# Side-chain replacements in a minibinder against an M23 family metallopeptidase

The target was a bacterial M23 family metallopeptidase.

Target sequence: MIHPVYNRLSILAEHPEGELEYLGDALGRDCVVVKFVDGWIRLHDGDGSRNEDWFGWGAAVLAPFDSVVESVHHNPVANEPGHHSGGKAGSVIFRQDGGVRVLYGHVDGIEVKLGDAVVAGQRIAKVGNNGYSWYPHIHVGAWKVDTPLQIRFDLRALGRLQSEDPDRYYDSQSQPRVDP

Starting binder: MTVEEILKAMFRGAGPKTYVAVEFNGGDNALEVYVGVNGDTYEVAEMNYYGDNTEELRDMSIKGLKELVEKHKDDEEAVSELKSMISALEALR

Every structure and every effect on binding described here was computed, and none was measured.

## p.Tyr49Met + p.Met60Lys + p.Ser87Lys

Against the starting design, our first incumbent, p.Tyr49Met + p.Met60Lys + p.Ser87Lys was predicted to leave binding about the same. In a binder loop, Tyr49 had rested on the target's Ile41. Methionine kept that contact and added the target's Ile11, suggesting that another hydrophobic side chain could serve. Binder helix positions 60 and 87 made no lasting contact with the target, and the incumbent stayed.

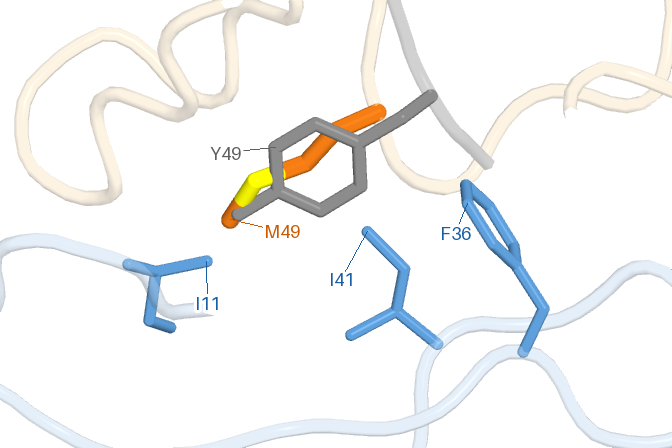
The p.Tyr49Met site, with the old side chain gray, the new one orange, and target residues Ile11, Phe36 and Ile41 blue. In every panel, a dashed line is a polar contact in that particular model; some don't hold up in repeat predictions, and the text doesn't count them.

## p.Leu7Asn

The p.Leu7Asn variant was expected to lose affinity. Leu7, in the binder's first helix, had leaned against the target's Tyr170, and with asparagine the binder could not be placed reliably. Giving up a hydrophobic contact with nothing to compensate may have been the cost.

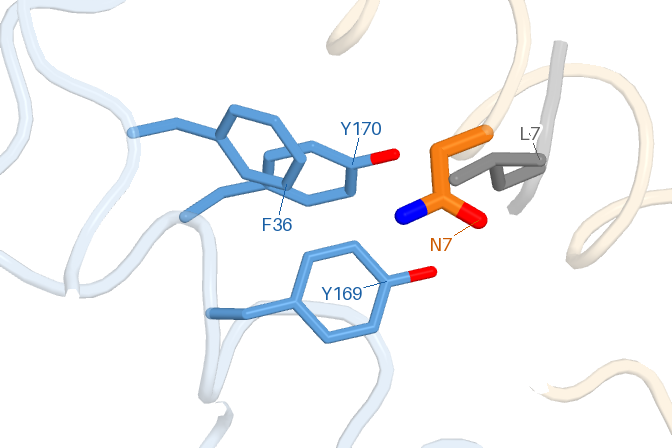
The p.Leu7Asn site beside target residues Phe36, Tyr169 and Tyr170.

## p.Phe11Met

The replacement p.Phe11Met made predicted binding stronger. From the binder's first helix, Phe11 had touched the target's Gln162, Ser163 and Tyr170. Methionine kept these and reached the target's Pro166 too, perhaps because a flexible chain followed this helical surface better than a rigid ring. The binder's Arg12 also gained a salt bridge to the target's Asp167, and this variant became the incumbent.

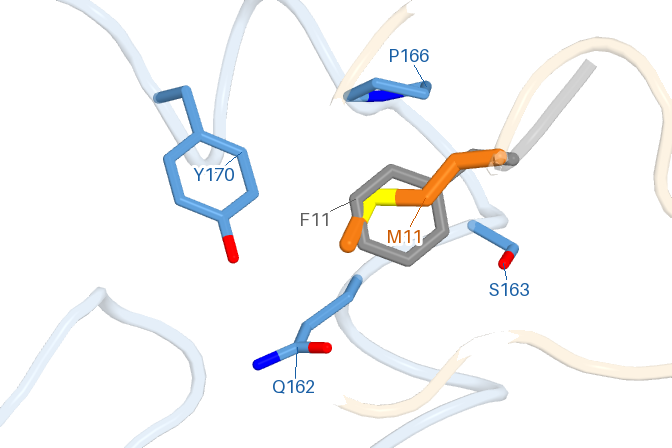
The p.Phe11Met site with target residues Gln162, Ser163, Pro166 and Tyr170.

## p.Arg12Asn + p.Glu23Met + p.Phe24His

The takeaway for p.Arg12Asn + p.Glu23Met + p.Phe24His was that modelled binding deteriorated sharply. The binder's Arg12 had paired with the target's Asp167, and binder Glu23 had lain against target Leu155. Phe24, on the binder's first strand, had sat among the target's Leu9, Ile11, Phe36, Ile41 and Tyr170. Polar histidine may have suited that greasy patch poorly, but no dependable pose emerged, and no single replacement could be blamed.

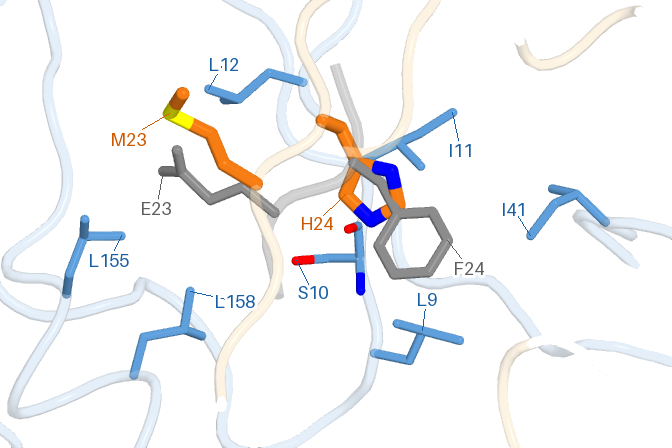
The p.Phe24His and p.Glu23Met sites, laid onto the incumbent's pose, with target residues including Leu9, Ile11, Ile41 and Leu155.

## p.Lys8Gly

Against the incumbent, p.Lys8Gly was predicted to give a much poorer binder. Lys8, in the binder's first helix, had formed a salt bridge with the target's Asp167 while lying along its Pro166 and Tyr170. Glycine offered neither charge nor packing surface and might also have loosened the helix, although the variant's pose was too uncertain to tell.

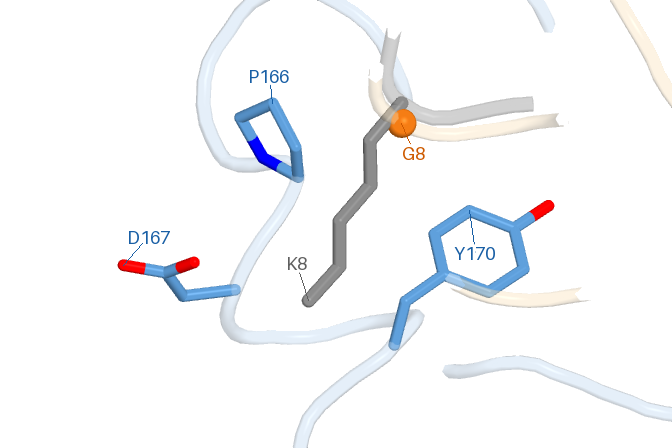
The p.Lys8Gly site with target residues Pro166, Asp167 and Tyr170.

## p.Lys8Arg + p.Ala14Ile + p.Gly26Ile

The p.Lys8Arg + p.Ala14Ile + p.Gly26Ile variant was computed to lose affinity. The binder's Arg8 kept the salt bridge to the target's Asp167 but let go of its Tyr170. In the binder's loops, Ile14 grazed target Ser163, and Ile26 added packing against target Leu12 and Ala13. Losses elsewhere, including the salt bridge from binder Arg12, may have outweighed those additions.

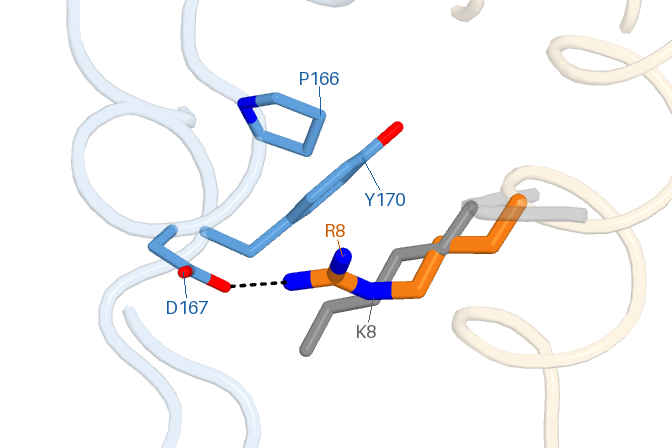
The p.Lys8Arg site with target residues Pro166, Asp167 and Tyr170.

## p.Tyr34Ile

The replacement p.Tyr34Ile made predicted binding far weaker. Tyr34, on the binder's second strand, had pressed against the target's Leu155. The shorter, branched isoleucine may have failed to span that gap, but there was no trustworthy pose to confirm it.

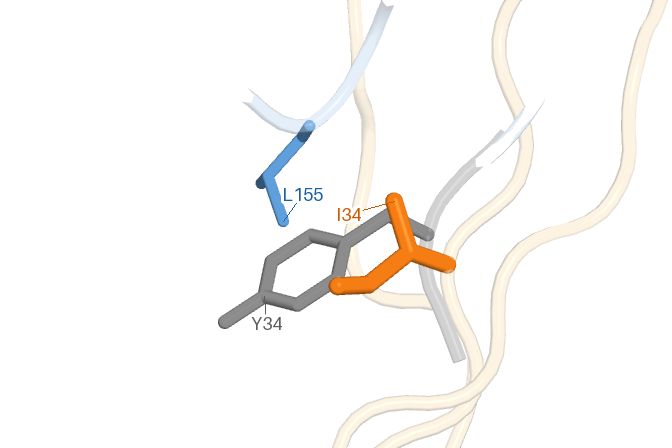
The p.Tyr34Ile site beside the target's Leu155.

## p.Phe24Leu

For p.Phe24Leu, the message was that computed binding improved greatly. The binder's Leu24 gave up the ring's contacts with the target's Phe36, Ile41 and Tyr170. It settled on the target's Leu9, Ser10 and Ile11 and kept the backbone hydrogen bond to its Leu12. Binder Tyr19 also reached target Gly159, and binder Tyr49 reached target Ile11. A smaller side chain that was still hydrophobic may have let the surfaces seat better. This variant, carrying Met11 and Leu24, became the incumbent.

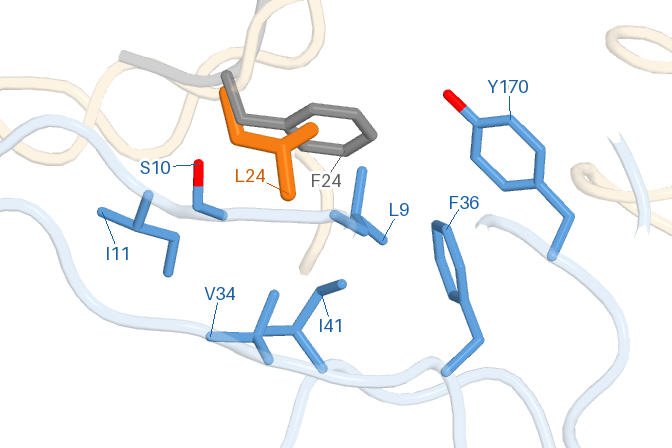
The p.Phe24Leu site with target residues including Leu9, Ser10, Ile11, Phe36 and Ile41.

## p.Leu7Asn

Against this new incumbent, p.Leu7Asn was predicted to leave a far poorer binder. The binder's Asn7 traded leucine's packing on the target's Tyr170 for a hydrogen bond, and the pose shifted. Binder Met11 came away from that tyrosine, and binder Tyr19 from the target's Leu155 and Gly159. The hydrogen bond alone apparently did not repay the lost packing.

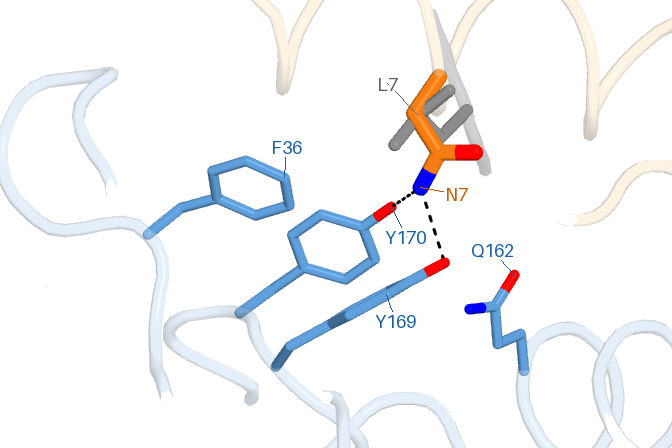
The p.Leu7Asn site with target residues Phe36, Gln162, Tyr169 and Tyr170.

## p.Gly39Asp

The p.Gly39Asp variant was expected to keep roughly the incumbent's affinity. Gly39, in a binder loop, had made no consistent contact. Aspartate only brushed the target's Arg156 and formed no salt bridge, although binder Asn38 gained a backbone hydrogen bond to that arginine. The replacement was not carried forward.

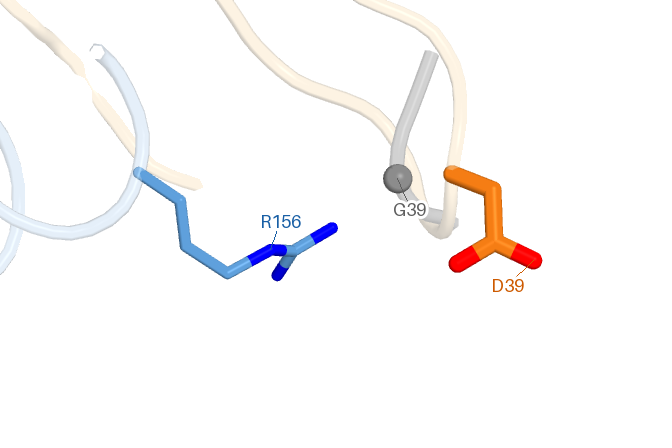
The p.Gly39Asp site beside the target's Arg156.

## p.Val20Gln + p.Val22Thr + p.Gly26Ile

Together, p.Val20Gln + p.Val22Thr + p.Gly26Ile made modelled binding much weaker. On the binder's first strand, position 20 still only skimmed the target, and Thr22 kept the backbone hydrogen bond to target Gln162. Binder Ile26 met target Ile11 but lost glycine's backbone bond to target Leu12. That loss may have mattered, as may making the strand more polar, but the variant did not separate the two.

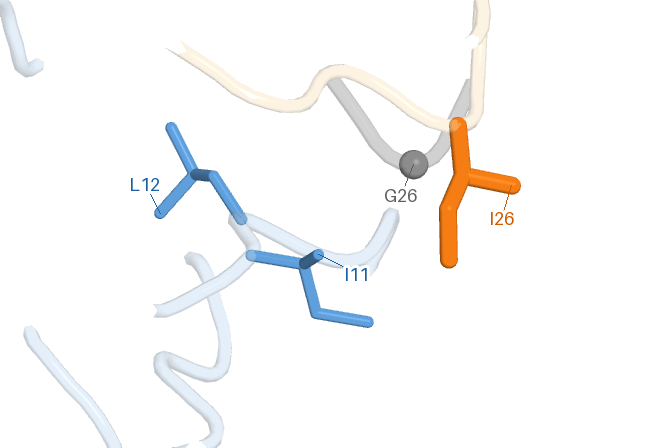
The p.Gly26Ile site with target residues Ile11 and Leu12.

## p.Tyr49Gln

The upshot of p.Tyr49Gln was that predicted binding deteriorated. The binder's Tyr49 had covered the target's Ile11 and Ile41, whereas glutamine held no stable contact, even as binder Tyr50 picked up that Ile11. Taken with the earlier methionine variant, this suggested that the isoleucines preferred a hydrophobic partner.

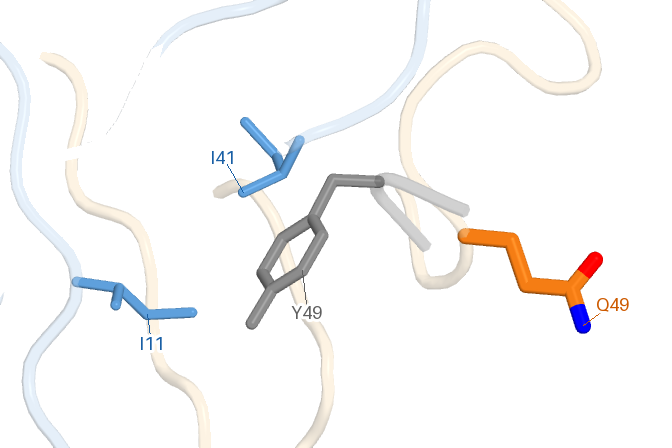
The p.Tyr49Gln site with target residues Ile11 and Ile41.

## p.Leu7Asn + p.Glu23Gln + p.Gly27Asp

Against the incumbent, p.Leu7Asn + p.Glu23Gln + p.Gly27Asp was predicted to yield a better binder. The binder's Asn7 now hydrogen-bonded to the target's Gln162 and Tyr170 while still lying against the ring. At binder position 23, packing moved from target Leu155 to Leu158. In the binder's loop, Gly27 had scarcely met target Leu12, but aspartate formed a salt bridge with target Arg29 and a hydrogen bond to the backbone of target Glu14, despite that glutamate's like charge.

Since p.Leu7Asn alone had fared badly on the same incumbent, the other two replacements evidently made the difference. The new salt bridge was a plausible cause, though it was never isolated. All three replacements entered the incumbent.

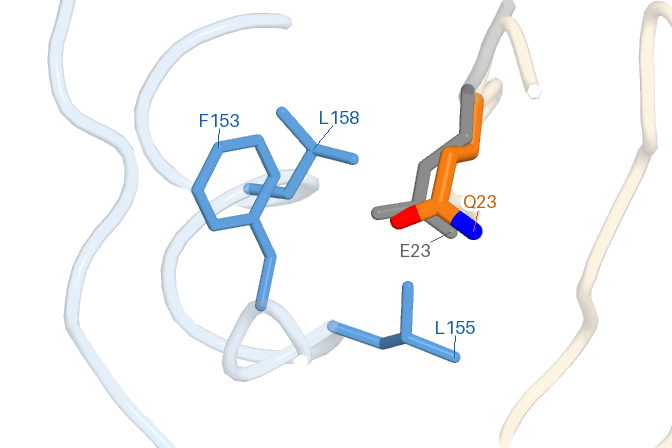
The p.Glu23Gln site with target residues Phe153, Leu155 and Leu158.

## p.Tyr19Phe

The p.Tyr19Phe variant was computed to retain about the same affinity. On the binder's first strand, phenylalanine lay against the target's Leu155 and Arg156 just as tyrosine had, so the hydroxyl seemed to contribute little. The incumbent kept its tyrosine.

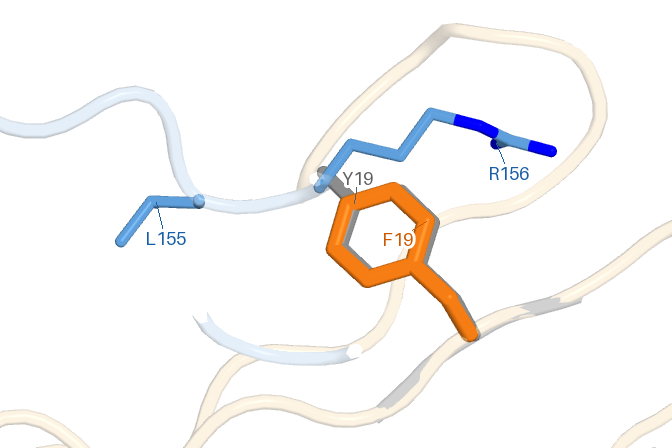
The p.Tyr19Phe site with target residues Leu155 and Arg156.

## p.Ala21Asn + p.Gly39His + p.Tyr49Trp

The combination p.Ala21Asn + p.Gly39His + p.Tyr49Trp made predicted binding far weaker. Asn21, on the binder's first strand, kept alanine's contact with target Leu158 and added a hydrogen bond to the backbone of target Leu155. Binder His39 hardly reached target Arg156, and binder Trp49 stayed on target Ile11 and Ile41. However, binder Gln23 lost target Leu158, and binder Tyr50 lost target Ile41. The larger side chains may have crowded their neighbours, though none was tested alone.

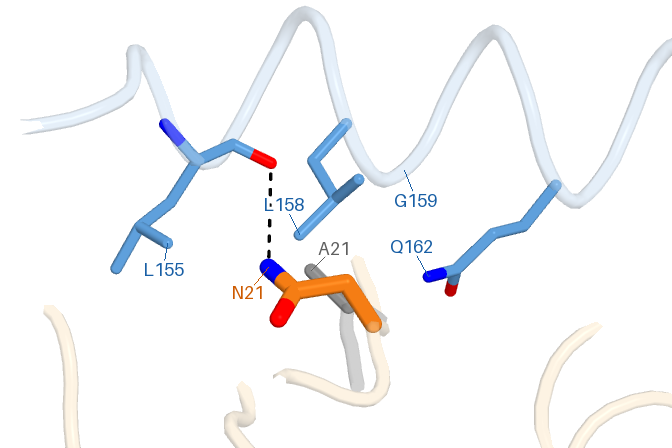
The p.Ala21Asn site with target residues Leu155, Leu158, Gly159 and Gln162.

## p.Leu7Asn + p.Phe11Met + p.Glu23Gln + p.Phe24Leu + p.Gly27Asp

The best design overall carried these five replacements. It was predicted to bind far better than the start, with a confidently modelled interface.

Final binder: MTVEEINKAMMRGAGPKTYVAVQLNGDDNALEVYVGVNGDTYEVAEMNYYGDNTEELRDMSIKGLKELVEKHKDDEEAVSELKSMISALEALR

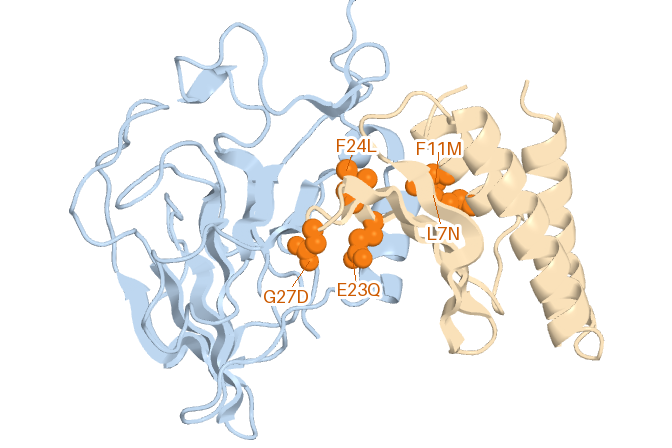
The whole final complex, with the target pale blue, the binder pale orange and the side chains that differ from the start as orange spheres.

So what did this target want? Along its helical surface from Gln162 to Tyr170, the predictions favored a flexible methionine at binder position 11 and a long, positive side chain at position 8, facing target Asp167. Over target Leu155, they favored keeping the binder's Tyr34 and accepted either tyrosine or phenylalanine at position 19.

Around the target's Ile11, they favored leucine at binder position 24, a hydrophobic side chain at 49, and backbone hydrogen bonds from positions 24 and 26 to target Leu12. The binder's Asn7, Gln23 and Asp27 were favored as a set, with the aspartate facing target Arg29.

They argued against glycine at binder position 8, isoleucine at 34, glutamine at 49 and asparagine at 7 on its own. Histidine at 24 and isoleucine at 26 appeared only in combinations predicted to bind less well, so the case against each was less certain.